Mutations in a minibinder designed against YdfG

The target was the NADP-dependent 3-hydroxy acid dehydrogenase YdfG from Elysia.

Target sequence: MMTSLHEDDWDKMVDVNCKGLLNGIGAVLGGMVERKKGHIVNISSDSGLKGFIGVSVYCGTKFFVEGVTESMRQEVAKHNVKVTTIQPGFVALDGPERAQKDPEAFALCSPPADLEVLQPENIAQAVLYAVSQPSFVAVNQMLVQPTGQPL

Starting minibinder, 91 residues: MRLRELIMAAIEIALRLRGYEVSALIAFYRDDDRLEIFIQVSDPESKEEVIEEVKRILSKTNGENVSVFVSFPSGGGRDVRRERVERRRRR

Folding the sequences together gives this model.
């Protein structure tokens, strides 16, 4: 929650999601443009398309991803470089070693207990479709959500 | 078929590592069905945990066509230093 003022967590999210995106682009884009070949795939979130209560800074960083990615895509299209953003809804995650540290915020943003959430394979199939298109066809965005997710 | 397996590994890396304050960019090279995954880690103390998790995920695939690079910010700026993650060795 913004009212909790977890300012260190805000800085980390910006560093990871915003600056991390730019670092990744910097690692690959020049070579792709020079070769006139390549495909960048960013896993964003439906939080890059609308705000959700309890994850305001996270949503802001995903909006950053969407804006940078769309502008860059337009700039490099003439170089035959594709850029795809995948926006997942709720996805079941295999338990990472580090759990989230703010359970009240995640309780507000957690999927309903009876919602059948996506599996990582569902997102992988979207990516496979996008990268399997012929060179003259670009999948620019793909919003993938559980059918029962209203937002 | 091999491409599907590589993509599944990349997606598992991208989604599973969210709890480590990590982001990932995926680069795909159609001509040789090769993936590069660039991971940004915000906390140096998490770096080894992230690398071990990546090795675990990659051990599930015959992913010689997947390269994973991990970096973290230095001095609050962009960090261009990258470490290639080796596959988990069997011993």
């Amino acid at each position: 929650m913004m009212t909790s003022l977890h300012e260190d967590d805000w800085d980390k999210m910006v560093d990871v999601n915003c600056k991390g995106l730019l670092n990744g682009i910097g690692a690959v884009l020049g070579g792709m443009v020079e070769r006139k070949k390549g495909h960048i795939v960013n896993i964003s979130s439906d939080s890059g398309l609308k705000g959700f209560i309890g994850v305001s800074v996270y949503c802001g960083t995903k909006f950053f991803v969407e804006g940078v990615t769309e502008s860059m895509r337009q700039e490099v299209a003439k170089h035959n470089v594709k850029v795809t953003t995948i926006q997942p809804g709720f996805v079941a995650l295999d338990g990472p070693e580090r759990a989230q540290k703010d359970p009240e915020a995640f309780a507000l943003c957690s999927p309903p207990a009876d919602l059948e959430v996506l599996q990582p394979e569902n997102i992988a199939q979207a990516v496979l479709y996008a990268v399997s298109q012929p060179s003259f066809v670009a999948v620019n965005q793909m919003l993938v959500q559980p059918t029962g997710q209203p937002l | 078929m091999r491409l599907r397996e590589l993509i599944m590994a990349a997606i598992e890396i991208a989604l599973r590592l969210r709890g480590y304050e990590v982001s990932a960019l995926i680069a795909f090279y159609r001509d040789d069905d090769r993936l590069e995954i660039f991971i940004q880690v915000s906390d140096p103390e998490s770096k080894e945990e992230v690398i071990e998790e990546v090795k675990r995920i990659l051990s599930k695939t015959n992913g010689e066509n997947v390269s994973v690079f991990v970096s973290f910010p230095s001095g609050g700026g962009r960090d261009v230093r990258r470490e290639r993650v080796e596959r988990r060795r069997r011993r």

All structures and changes in binding described here came from computation rather than measurement.

When the binder was mutated from arginine 4 to lysine and aspartate 79 to serine, it was predicted to bind about as strongly as the starting design, which remained the incumbent. In the first helix, lysine rested against target Leu128 as arginine had, plausibly because both have long aliphatic stems. Loop position 79 lost only a marginal contact with target Asn23.

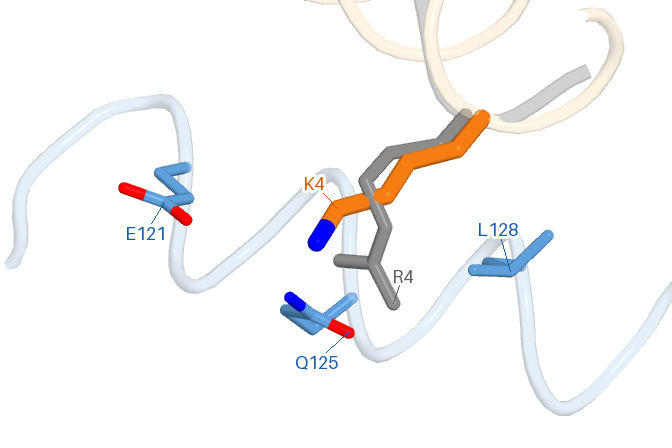
Arginine 4 to lysine near target Glu121, Gln125 and Leu128, with the old side chain gray, the new one orange and target residues blue. These views use one predicted model apiece and draw its polar contacts as dashes; the text goes by what most predictions agree on, which may be fewer bonds.

The next candidate combined leucine 15 to glycine, leucine 25 to glutamate and alanine 27 to arginine, and predicted binding worsened greatly. Glycine gave up the helix's packing against target Pro120 and Ile123. On the first strand, charged residues replaced nonpolar ones that had met target Gly24, Ile25, Ile40 and Val28, and the pose shifted. Charge was probably ill suited to this hydrophobic surface.

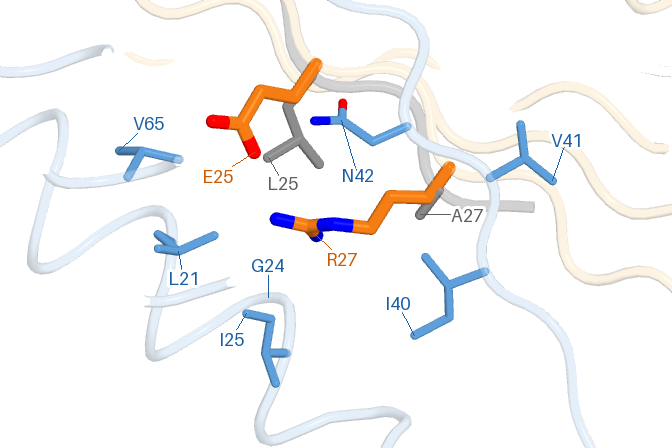
Leucine 25 to glutamate and alanine 27 to arginine near target Leu21, Ile25 and Ile40, with the old binder laid onto the new pose.

With phenylalanine 28 to leucine, serine 42 to threonine and glutamate 49 to aspartate, predicted binding moved sharply downward. Leu28 kept the strand's backbone hydrogen bond to target His39 and its contact with Val131, but no longer packed against the histidine. Thr42 exchanged target Lys12 for Asp15, and Asp49 lost a glancing contact with target Arg98. These modest changes did not readily explain so large a decline.

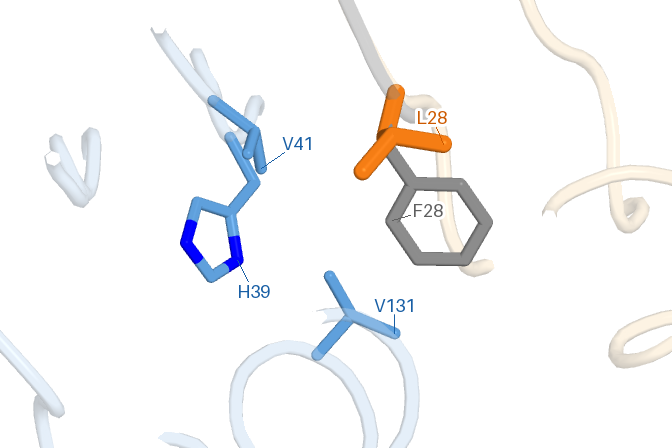
Phenylalanine 28 to leucine beside target His39, Val41 and Val131.

Binding was next assessed for leucine 15 to phenylalanine, aspartate 31 to glutamate and phenylalanine 38 to leucine; this candidate was predicted to match the incumbent and was not kept. Phe15 left target Pro120 but reached Ile43, Pro88 and Val91. Glu31 lost the salt bridge to target Lys37, while Leu38, on the second strand, still covered target Val28. Gains and losses may have cancelled.

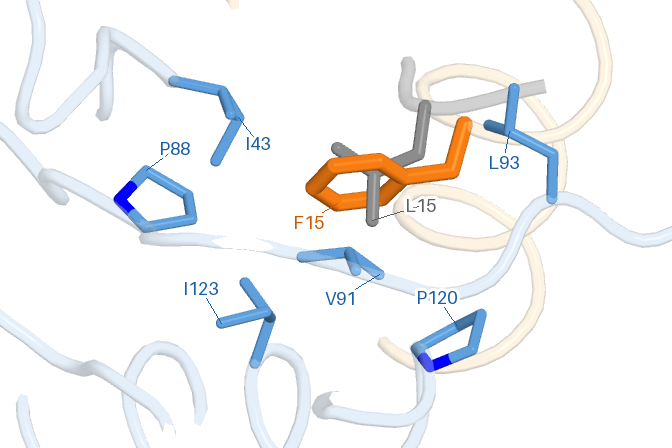
Leucine 15 to phenylalanine among target Ile43, Pro88, Val91, Pro120 and Ile123.

Against the target, the candidate with isoleucine 7 to leucine and leucine 25 to tyrosine was predicted to perform worse than the incumbent. Leu7 moved from target Ala124 and Val127 toward Val131. Tyr25 formed a hydrogen bond to the backbone of target Gly24 but lost Ile25 and Ile40, possibly a poor exchange for hydrophobic packing.

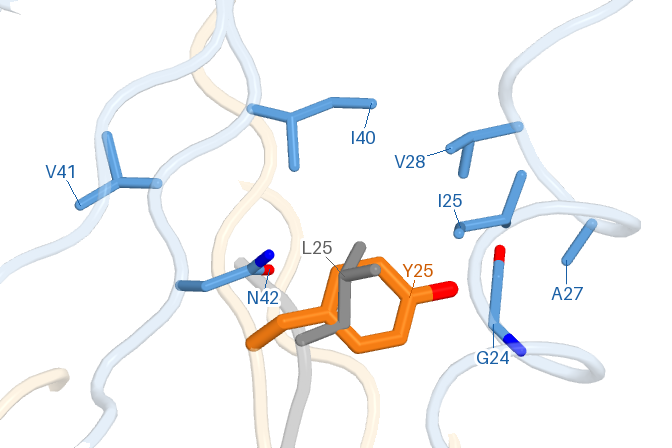
Leucine 25 to tyrosine near target Gly24, Ile25, Ile40 and Asn42.

Arginine 4 to methionine, leucine 25 to phenylalanine and arginine 78 to lysine together looked like a step backward in the predictions. Met4 spread further along the target helix bearing Leu128, and Phe25 added target Leu21 and Val28 to leucine's contacts. Lys78, however, lost arginine's hydrogen bonds to target Asn23 and the Leu22 backbone, and binder Arg16 lost its salt bridge to target Asp94. The extra packing apparently did not compensate.

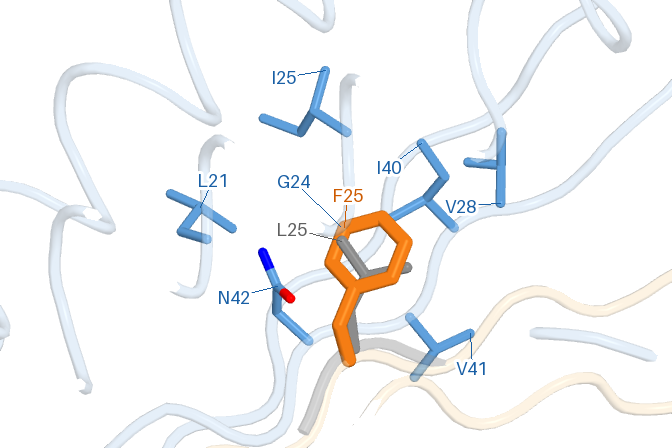
Leucine 25 to phenylalanine among target Leu21, Gly24, Ile25, Val28 and Ile40.

When given arginine 18 to methionine, aspartate 43 to glutamate and arginine 78 to glutamate, the binder was predicted to bind about as strongly, and the incumbent stayed. Met18, in the first helix, could not supply arginine's hydrogen bond to the target Ser44 backbone, and Glu78 made no stable contact. The longer Glu43 reached target Lys12, forming a salt bridge that may have offset these losses. Arg78 thus appeared dispensable, at least in this combination.

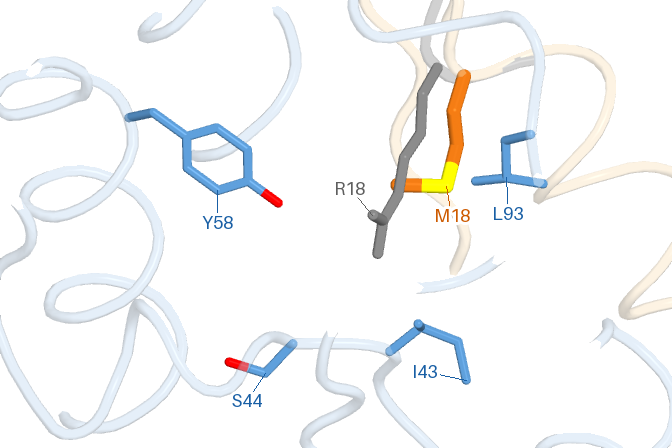
Arginine 18 to methionine near target Ile43, Ser44, Tyr58 and Leu93.

Glycine 19 to arginine and glutamate 21 to glycine were tested together, and predicted binding improved. Arg19 made no lasting target contact. Loop residue Glu21 had formed a salt bridge with target Lys12 but also lay near the like-charged Asp9; glycine removed both interactions and only grazed target Val16. Relief of repulsion or a more accommodating turn might have helped, although neither mutation was isolated. Both were carried forward in the new incumbent.

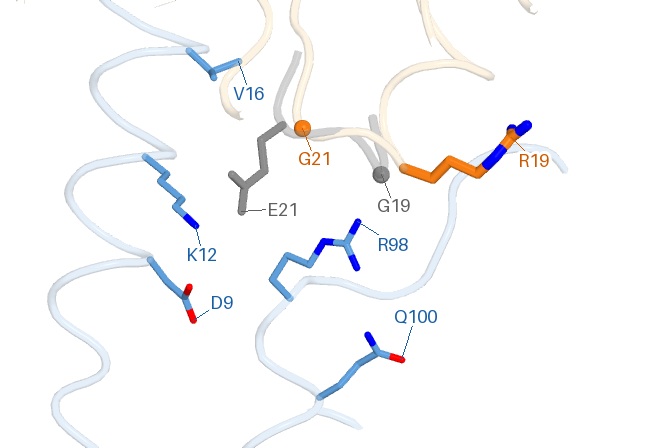
Glycine 19 to arginine and glutamate 21 to glycine near target Asp9, Lys12, Val16 and Arg98.

For serine 23 to histidine, phenylalanine 28 to histidine and phenylalanine 38 to tyrosine, predicted binding moved in neither direction, leaving the incumbent in place. On the first strand, His23 traded a hydrogen bond to the target Val16 backbone for added packing against Asn17 and Leu21. His28 preserved the backbone pairing with target His39, and Tyr38 still covered target Ala27 and Val28. More polar rings seemed tolerable at positions 28 and 38.

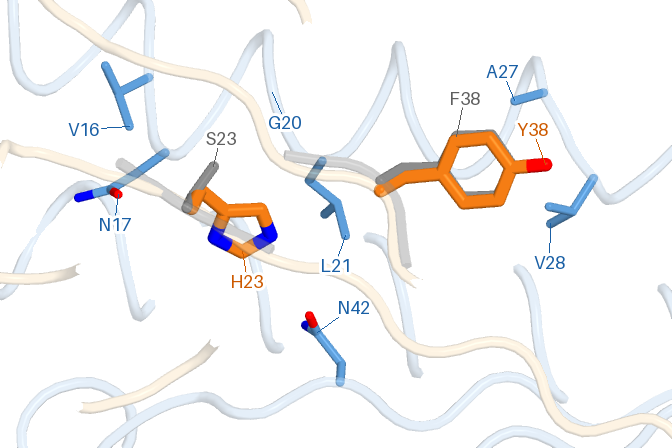
Serine 23 to histidine and phenylalanine 38 to tyrosine near target Val16, Asn17, Leu21, Ala27 and Val28.

A candidate carrying leucine 3 to phenylalanine, phenylalanine 28 to tyrosine and tyrosine 29 to aspartate was predicted to bind less strongly than the incumbent. Phe3 added target Val131, and Tyr28 kept phenylalanine's contacts. At the end of the first strand, Asp29 gained a salt bridge to target Lys37 but abandoned Met32. Losing aromatic cover over that methionine was a plausible cause.

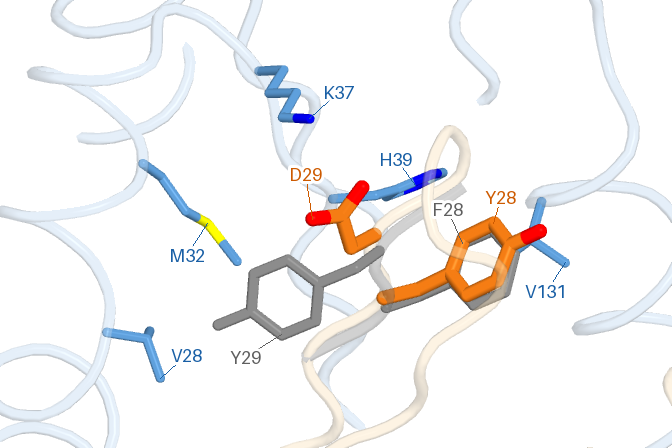
Phenylalanine 28 to tyrosine and tyrosine 29 to aspartate near target Met32, Lys37, His39 and Val131.

The combination of isoleucine 7 to alanine, isoleucine 11 to threonine and glutamine 40 to histidine was predicted to outperform the incumbent. Both helix residues became smaller: Ala7 retained target Val127 and Leu128, and Thr11 retained Ile43, Ile123 and Ala124. Binder Leu3 now reached target Val131 and Ser132, suggesting that the helix had settled differently. On the second strand, His40 hydrogen-bonded to target Asp15, whereas glutamine had bonded to Asn23. Their separate contributions were unresolved, and all three passed into the new incumbent.

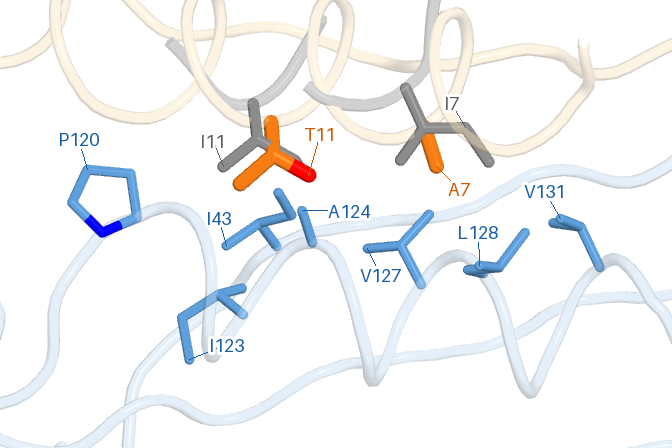
Isoleucine 11 to threonine and isoleucine 7 to alanine beside target Ile43, Ile123, Ala124, Val127 and Leu128.

Arginine 18 to alanine with arginine 30 to proline looked like a setback for predicted binding. Arg18 had donated hydrogen bonds to the backbone of target Ile43 and Ser44, despite the nearby positive Lys62. Loop residue Arg30 had similarly engaged the backbone of target Val131 and Ser132. Neither replacement could reproduce these bonds, which probably contributed to the decline.

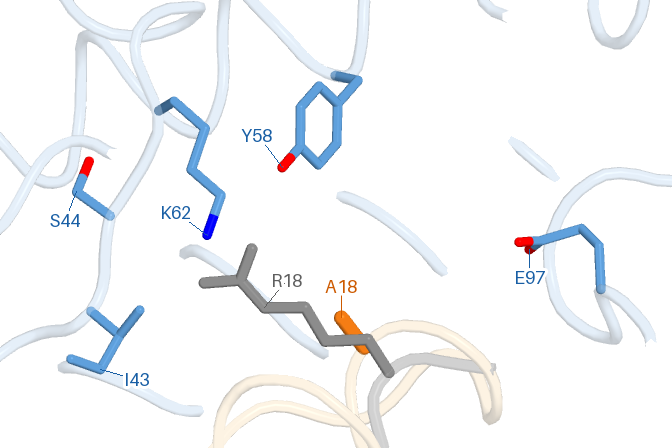
Arginine 18 to alanine near target Ile43, Ser44 and Lys62.

When mutated from leucine 15 to phenylalanine, glutamate 36 to phenylalanine and serine 42 to glycine, the binder was predicted to bind less strongly. Phe15 added target Ile43 and Val91, but binder Ala14 and Arg18 lost contacts with that same isoleucine, perhaps through crowding. Phe36 found no stable partner, and Gly42 lacked the hydroxyl with which serine had bonded to target Asp15.

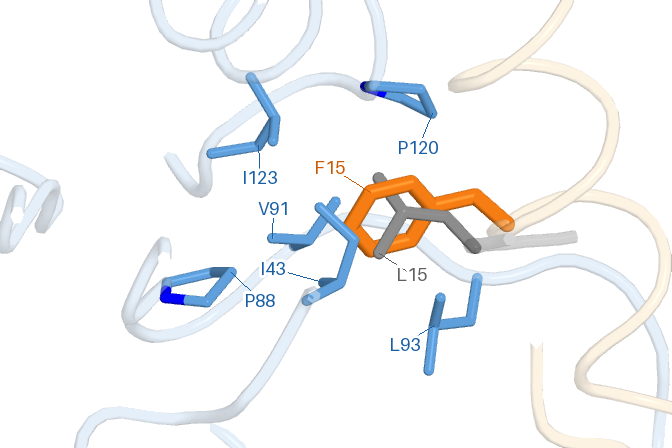
Leucine 15 to phenylalanine near target Ile43, Val91, Pro120 and Ile123.

The mutations serine 23 to asparagine and glycine 75 to leucine came next; predicted binding held, and the incumbent was retained. Asn23 still lay against target Val16 but lost the hydrogen bond to its backbone, as histidine had earlier, suggesting that this bond was not essential. Loop position 75 had no stable target contact before or after.

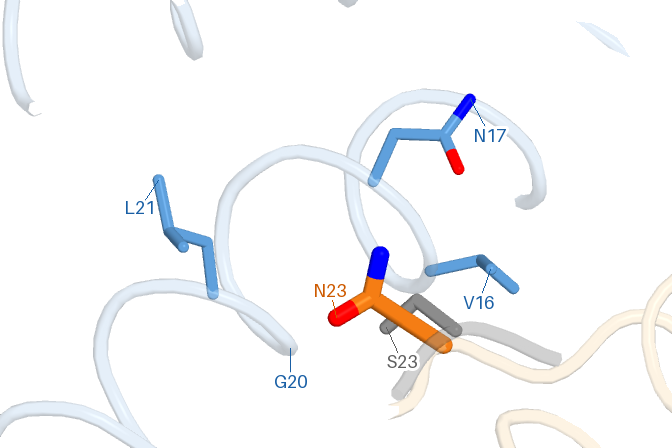
Serine 23 to asparagine near target Val16, Asn17, Gly20 and Leu21.

With tyrosine 29 to valine, aspartate 31 to lysine and serine 42 to glycine, predicted binding went down. Valine no longer reached target Met32 and Gly38. Lys31 replaced the salt bridge partner of target Lys37 with a like charge and lost contact, while Gly42 again gave up target Asp15. Any of these losses could have mattered.

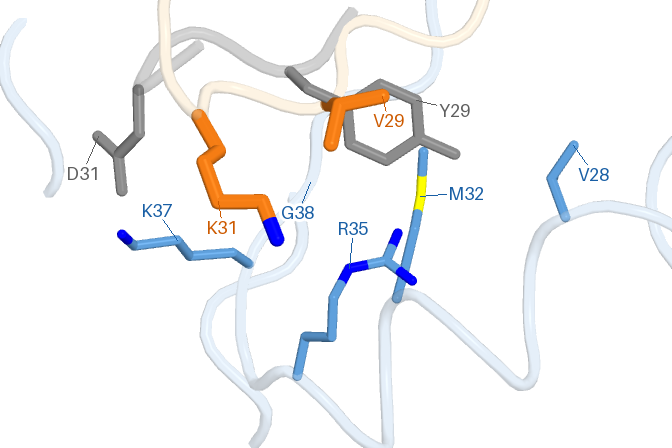
Tyrosine 29 to valine and aspartate 31 to lysine near target Met32, Arg35, Lys37 and Gly38.

Binding was then assessed for leucine 25 to phenylalanine, phenylalanine 28 to tyrosine and arginine 30 to lysine; the candidate was predicted to equal the incumbent and did not replace it. Phe25 again added target Leu21 and Val28, Tyr28 kept its backbone bond to target His39, and Lys30 lost arginine's hydrogen bonds. Both aromatic substitutions had appeared in weaker candidates, so their effects may have depended on the accompanying mutations.

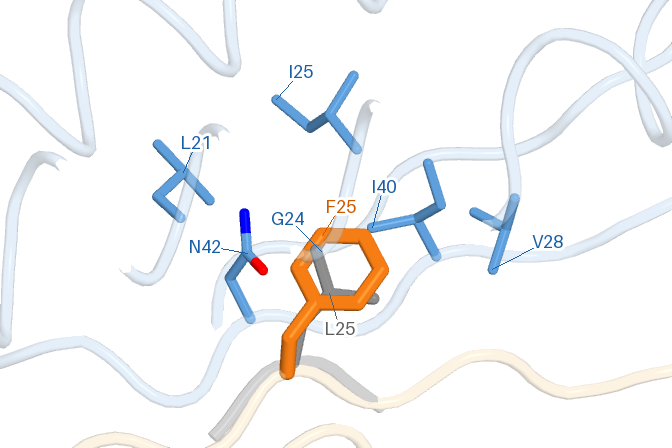
Leucine 25 to phenylalanine beside target Leu21, Ile25, Val28 and Ile40.

Against the target, arginine 18 to alanine with glycine 21 to proline was predicted to perform worse than the incumbent. Ala18 again forfeited the bonds to the target Ile43 and Ser44 backbone, while Pro21 merely brushed target Val16, Arg98 and Ala99. This repeated decline suggested a role for Arg18, although alanine was accompanied by a backbone-restricting proline on both occasions.

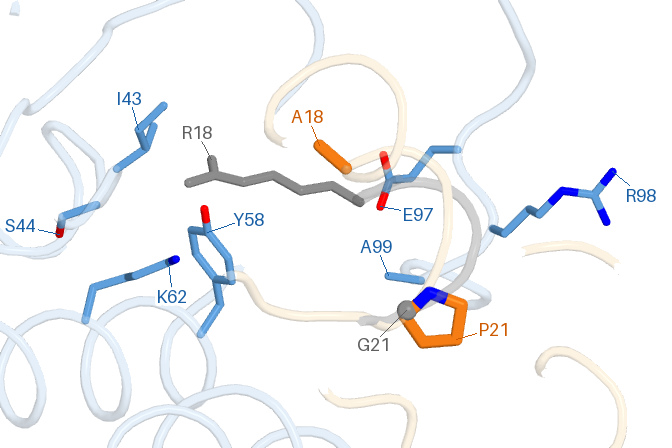
Arginine 18 to alanine and glycine 21 to proline near target Ile43, Ser44, Lys62 and Arg98.

The best design overall carried isoleucine 7 to alanine, isoleucine 11 to threonine, glycine 19 to arginine, glutamate 21 to glycine and glutamine 40 to histidine. It was predicted to bind better than the starting design, with a confidently modelled interface.

Final sequence: MRLRELAMAATEIALRLRRYGVSALIAFYRDDDRLEIFIHVSDPESKEEVIEEVKRILSKTNGENVSVFVSFPSGGGRDVRRERVERRRRR

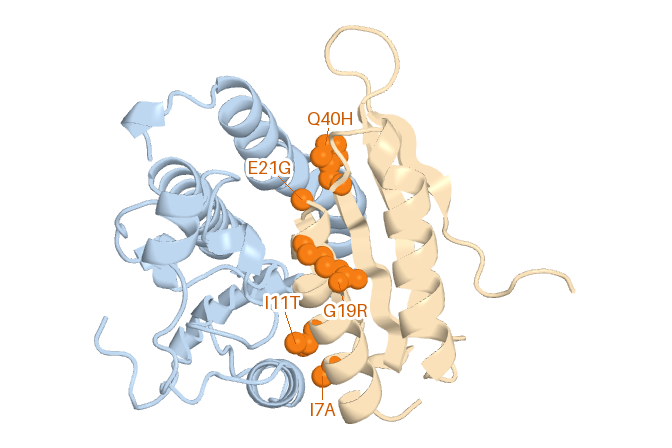
The final complex, with the target pale blue, the binder pale orange and side chains that differ from the start shown as orange spheres.

Taken together, the predictions favored a binder whose first strand paired, through Ile26 and Phe28, with the backbone of target Val41 and His39. Along that strand, they favored leucine or possibly phenylalanine at position 25, a small nonpolar residue at 27, a ring at 28 and tyrosine at 29 over target Met32. The first helix covered the target surface from Pro120 to Ser132, faring best with small residues at 7 and 11 and leucine at 15.

Around this core, the favored polar residues were Arg18 toward the target Ile43 and Ser44 backbone, Asp31 opposite target Lys37, and the hydrogen bond donors His40 and Ser42 beside target Asp15, with glycine in the loop at 21. Because mutations were always combined, these preferences remained inferences. The predictions argued against charge at 25 and 27, loss of the rings at 28 and 29, a positive residue at 31, and stripping the side chains from 15, 18 or 42.